The starting design is a 90-residue minibinder against a bacterial polymerase nucleotidyl transferase domain-containing protein.

Target sequence: MSEPLIQKKIDEMVRRIVERFHPEKIILFGSHARGAAGPDSDVDLLVVMHVRGSRRQKATEIDLSLSDREIPLDLLVVTPEQFARERDMIGTVIRPAAHEGKVLYERAA

Starting design: GVKYDMYLDGDHLEIRIAYDKKYKDRYYSRKDPDYSGKYTKKEAKEELKKALKKAGVESEKDKKEILKAFDELAKELPDNNKIDVYIYGK

Folding the sequences together gives this model.
Amino acid sequence: MSEPLIQKKIDEMVRRIVERFHPEKIILFGSHARGAAGPDSDVDLLVVMHVRGSRRQKATEIDLSLSDREIPLDLLVVTPEQFARERDMIGTVIRPAAHEGKVLYERAA
Amino acid sequence: GVKYDMYLDGDHLEIRIAYDKKYKDRYYSRKDPDYSGKYTKKEAKEELKKALKKAGVESEKDKKEILKAFDELAKELPDNNKIDVYIYGK
Repeated sequence: MSEPLIQKKIDEMVRRIVERFHPEKIILFGSHARGAAGPDSDVDLLVVMHVRGSRRQKATEIDLSLSDREIPLDLLVVTPEQFARERDMIGTVIRPAAHEGKVLYERAA
Repeated sequence: GVKYDMYLDGDHLEIRIAYDKKYKDRYYSRKDPDYSGKYTKKEAKEELKKALKKAGVESEKDKKEILKAFDELAKELPDNNKIDVYIYGK
């Protein structure tokens, strides 16, 4: 699948997430963000949003809403407080997303 | 090389360690681990130390920072909670 087609699918997923779940921020990270993706690479998305319950259950809910996708997706949900706390903590999944990722959506102030 | 990450979701901590380049993307590395288990904080820390050694982390400062981050995340766990450790590509 060509890079322009992959980016179109990513943009569509981001639009659908924003419309249904109202996140604060969506960050693309991992190999697609670095331009190093191979044919088996997943799209890594970090969704920063307010959650009153399980972030894993919310991530599952969002992932299921995109079940018609044609590309591999690995999606994580974190709260804004968690993002702020962990963005500079080495070894966490959030740190490389915060430092190397591409912000695909950010709620306007 | 060896990839690893730590993910804390409330009182649930996961550590993923991938020893094989074919598990370089997070989506695929979450599937079908070669080994998985529920580890004590001590056991999970020892497994992380093994991964850092095998990854060839050259700086003792970097190793200490990573292990300190583990300790900070593990403090969020209730006493006696186990940590899910997933290992790929052994």

The binder's first strand pairs backbone to backbone with target G91 and V93 and reaches target R55 and R56. Its second helix lies against target loop residues M89 and I90, while a binder loop meets target D42 and D74. All structures, and every judgment of whether binding rises, falls or holds, are computed rather than measured. Each variant is built on the best design so far, the incumbent.

## Variant 1: position 8

The mutation is L to S at position 8, in the first strand, whose backbone hydrogen-bonds to target Q82. With serine in place, the target is predicted to be engaged better, and this variant becomes the incumbent. The backbone bond persists, binder D9 rearranges its contacts, and binder D84 gains a salt bridge to target R56. A small polar residue may suit these polar surroundings better than leucine.

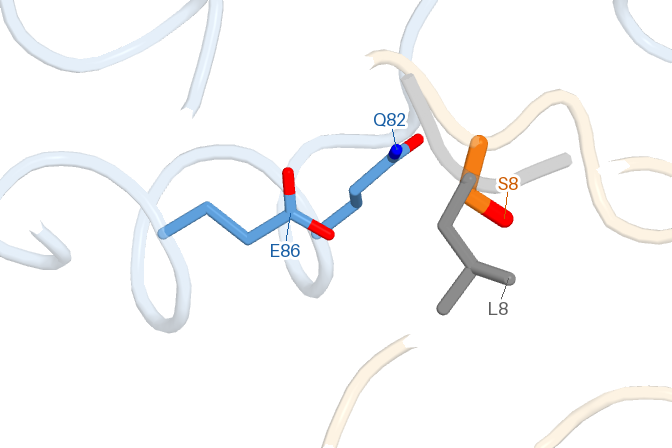
L to S at position 8, with the old side chain gray, the new one orange, and target Q82 and E86 blue. Each close-up shows one of several predicted models, with close polar atoms joined by dashes; the description keeps to bonds found in a majority of the models.

## Variant 2: position 6

M to F at position 6 alters the residue that pairs with target G91 and V93 and rests on G91. This variant is expected to lose affinity. Phenylalanine keeps the pairing and also touches target T92, but its rigid ring may fit the loop less comfortably.

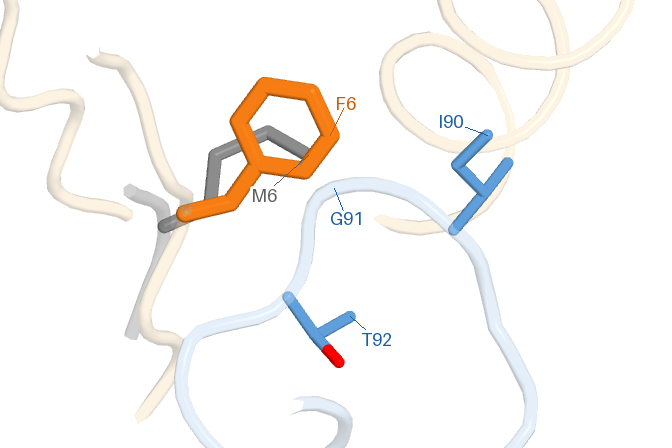
M to F at position 6, beside target I90, G91 and T92.

## Variant 3: positions 25 and 30

D to E at position 25 and R to K at position 30 change loop residues that form salt bridges with target R34 and D74, respectively. The predicted effect on binding is a reduction. Both bridges disappear although the charges are conserved, suggesting that side-chain geometry matters. Neither mutation can be blamed alone.

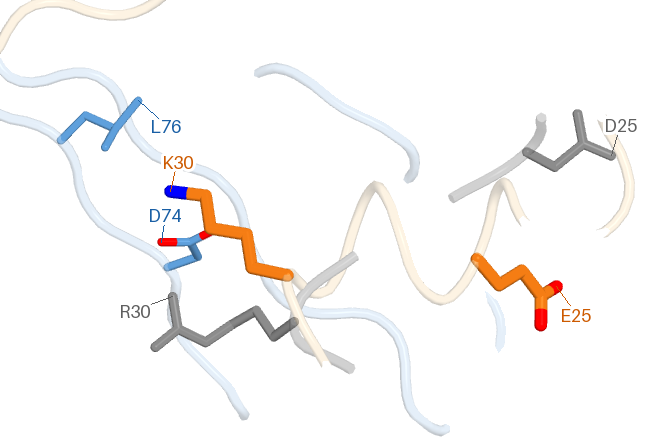
R to K at position 30 and D to E at position 25, with target D74 and L76 and the old binder laid onto the new pose.

## Variant 4: position 30

R to I at position 30 replaces the partner of target D74 with a branched hydrocarbon. Modelled binding is far weaker. No reliable pose emerges, so contacts cannot explain the loss, though isoleucine may be a poor neighbour for this acidic patch.

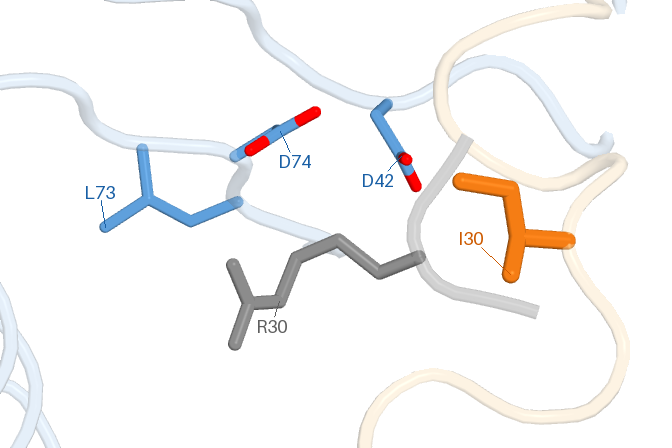
R to I at position 30, laid onto the earlier design's pose near target D42, L73 and D74.

## Variant 5: position 6

M to H at position 6 puts a polar ring where methionine lies against target G91. The computed interaction loses strength against the incumbent. Like phenylalanine, histidine retains the backbone pairing and reaches target T92, again suggesting that a ring fits poorly.

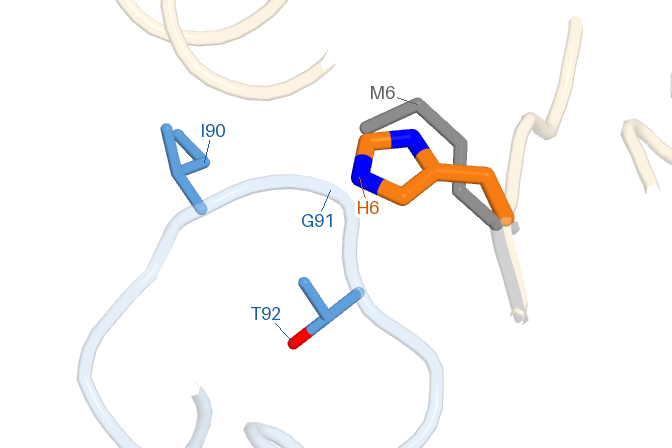
M to H at position 6, beside target I90, G91 and T92.

## Variant 6: position 6

M to I at position 6 keeps the residue over target G91 hydrophobic but branches it near the backbone. The binder is now predicted to bind less readily. Its contacts are unchanged and offer no explanation; methionine's flexibility may matter.

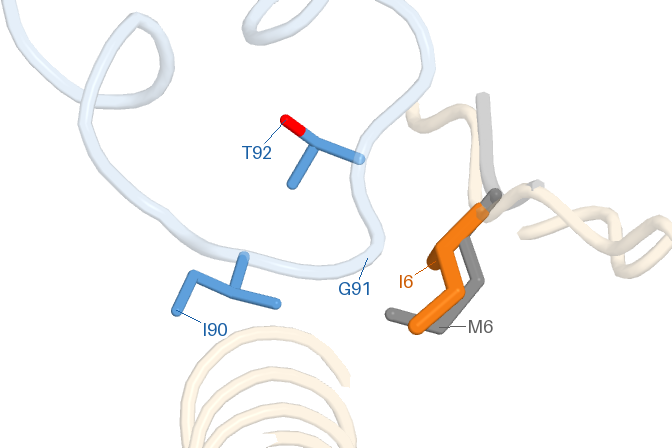
M to I at position 6, beside target I90, G91 and T92.

## Variant 7: positions 27 and 30

Y to N at position 27 accompanies R to Y at position 30. Binder Y27 has no steady contact in the incumbent, while R30 bridges to target D74. With both mutations in place, predicted engagement is about the same, and the incumbent stays. Both new residues only graze the acidic patch, so the bridge appears dispensable, at least in this combination.

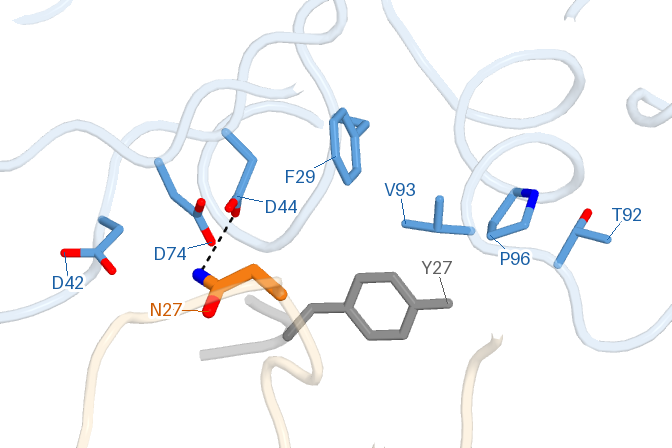
Y to N at position 27, with target residues including D42, D44 and D74.

## Variant 8: position 9

D to E at position 9 lengthens a residue that contacts target R56 and hydrogen-bonds through its backbone to target R55. The variant is expected to lose affinity. Glutamate adds hydrogen bonds to the backbone of both arginines, so the contacts do not account for this. Ordering a longer side chain may carry a cost.

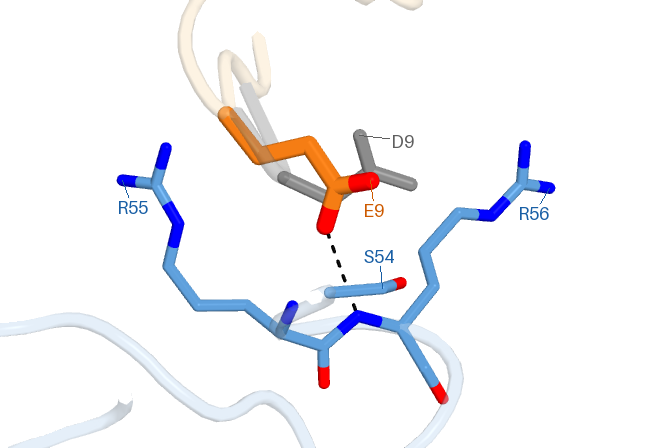
D to E at position 9, beside target S54, R55 and R56.

## Variant 9: positions 12 and 66

H to Y at position 12, in the second strand, comes with I to L at position 66, in the second helix. The histidine brushes target R56, and the isoleucine sits on target I90. The computed effect on binding is an improvement, and both mutations are carried forward.

Binder Y12 now lies against target R56, while L66 only skims target I90 and G91. Binder D9 regains a salt bridge to target R55 and bonds to the backbone of both arginines, as binder D84 loses its bridge. An aromatic face against arginine plausibly helps, but neither mutation is tested alone.

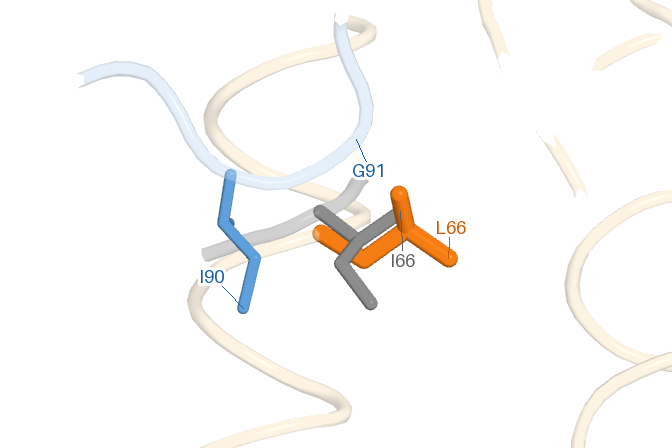
I to L at position 66, beside target I90 and G91.

## Variant 10: position 69

A to N at position 69 changes a helix residue resting on target M89. Predicted binding is stronger, making this the incumbent. Asparagine keeps that contact and hydrogen-bonds to the backbone of target I90, probably securing the helix against the loop. Elsewhere, binder S8 gains hydrogen bonds to target Q82 and E86, and binder D62 meets target I90.

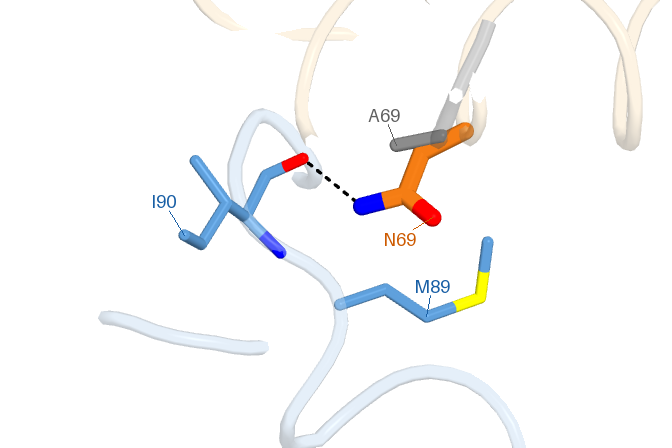
A to N at position 69, beside target M89 and I90.

## Variant 11: position 65

E to W at position 65 places a large aromatic where glutamate touches target I90. The modelled interaction loses strength. Tryptophan touches the same residue and gains no other partner, leaving the cause unclear.

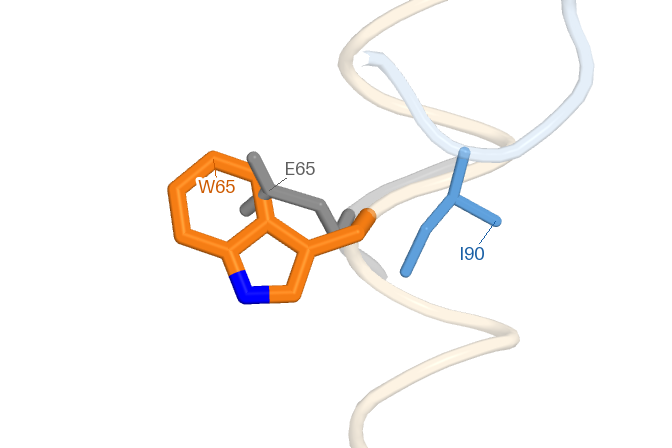
E to W at position 65, beside target I90.

## Variant 12: positions 6 and 28

M to I at position 6, over target G91, is combined with Y to I at position 28, where tyrosine grazes target F29, D40, D42 and D44. The binder is expected to bind less readily. Its I6 keeps the strand contacts, and I28 makes no steady contact. Since I6 is unfavorable alone, the contribution of I28 is uncertain.

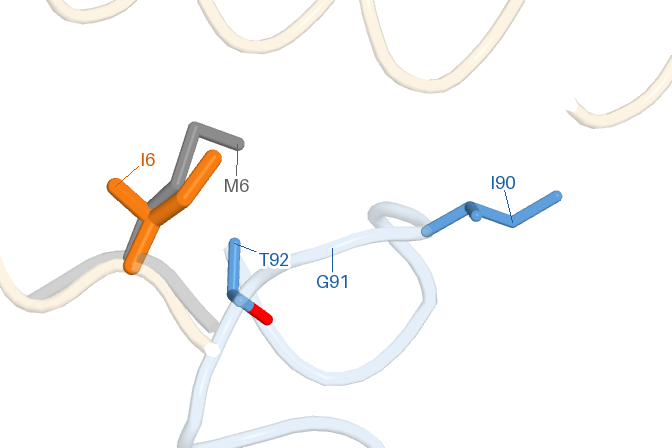
M to I at position 6, with target I90, G91 and T92.

## Variant 13: positions 5 and 7

The mutations are D to H at position 5 and Y to E at position 7. Both original residues touch target V93; the tyrosine also contacts target R56 and L76 and bonds to the V77 backbone. With the pair in place, the target is predicted to be engaged far worse. Binder H5 still meets V93, but E7 retains only L76, and S8 loses its side-chain bonds. Removing the broadly connected ring is the likelier cause, though it is not isolated.

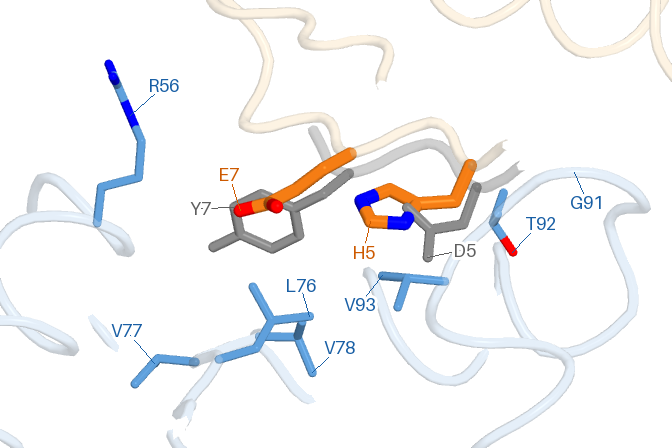
Y to E at position 7 and D to H at position 5, with target residues including R56, L76, V77 and V93.

## Variant 14: positions 9 and 69

D to S at position 9 comes with N to G at position 69. The aspartate bonds to target S54 and bridges to R55 and R56, while the asparagine holds target M89 and I90. This variant is expected to lose much affinity. Serine merely rests on R56, glycine scarcely reaches M89, and binder Y7 and S8 also lose contacts. Releasing two polar anchors probably explains the drop, in unknown shares.

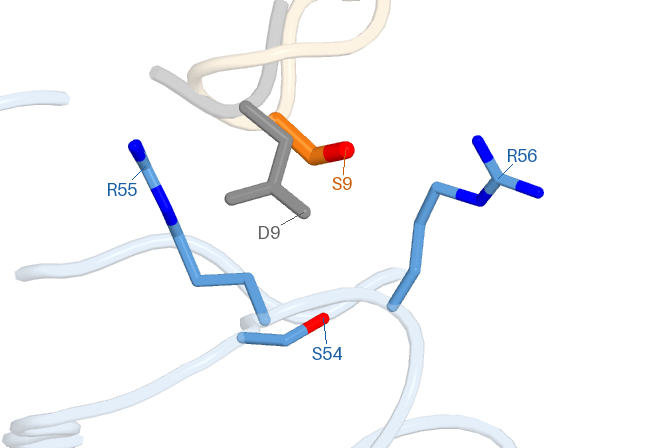
D to S at position 9, beside target S54, R55 and R56.

## Variant 15: position 29

S to Y at position 29 enlarges a loop residue in marginal contact with target D42. The predicted effect is roughly neutral, and the mutation is not kept. Tyrosine finds no steady partner, suggesting that this position contributes little.

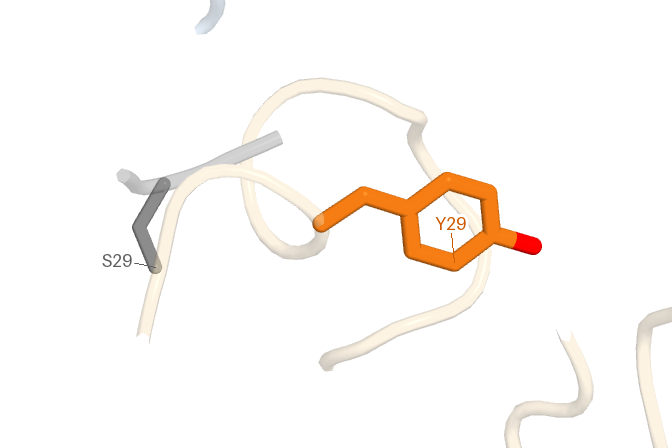
S to Y at position 29, with the old binder laid onto the new pose and no target residue close enough to draw.

## Variant 16: position 73

L to V at position 73 shortens a helix residue lying against target M89. Computed binding is weaker. Valine hardly reaches M89, binder S8 loses its side-chain bonds, and binder D62 leaves target I90. Leucine's reach and greater helix preference may keep this region seated.

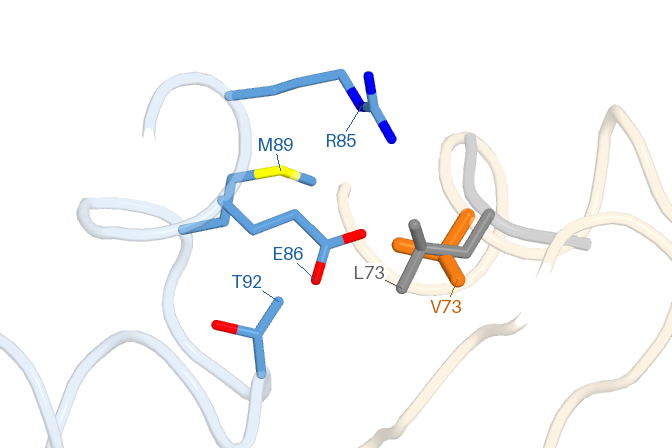
L to V at position 73, with target R85, E86, M89 and T92.

## Variant 17: position 6

M to E at position 6 introduces a charge at the residue paired with target G91 and V93. The predicted interaction loses a great deal of strength. The pose shifts and the pairing is lost, with glutamate bridging to target R85 but lying near the like-charged E86. The new salt bridge apparently cannot replace the backbone pairing.

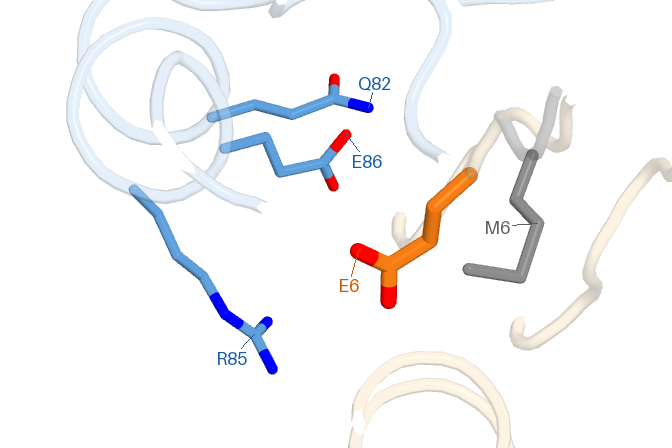
M to E at position 6, with target Q82, R85 and E86 and the old binder laid onto the new pose.

## The resulting design

The best design is variant 10, predicted to bind far better than the start, with a confidently modelled interface. It carries L to S at position 8, H to Y at position 12, I to L at position 66 and A to N at position 69.

Final sequence: GVKYDMYSDGDYLEIRIAYDKKYKDRYYSRKDPDYSGKYTKKEAKEELKKALKKAGVESEKDKKELLKNFDELAKELPDNNKIDVYIYGK

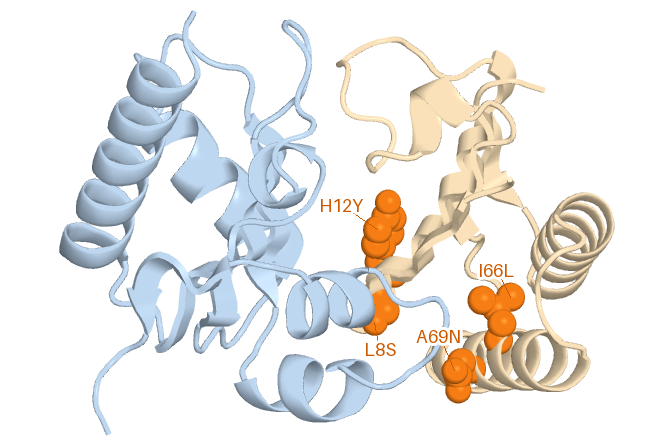
The final complex, with the target pale blue, the binder pale orange and side chains that differ from the start as orange spheres.

## What the target wants

The predictions favor a first strand paired with target G91 and V93, carrying flexible, uncharged methionine at position 6, tyrosine at 7 and small, polar serine at 8. Facing target R55 and R56, they favor a short acid at binder position 9 and possibly an aromatic at 12, supported only together with L66. Along target M89 and I90, they favor a hydrogen-bonding asparagine at binder position 69 and leucine's reach at 73.

The binder loop is less settled: no mutation there improves predicted binding, and its R30 ends up beside target P72 and the like-charged R69. On the binder, the predictions argue against rings, branching or an acid at 6, a longer acid at 9, isoleucine at 30, tryptophan at 65 and valine at 73. The paired mutations also caution against giving up the ring at 7 or the polar anchors at 9 and 69.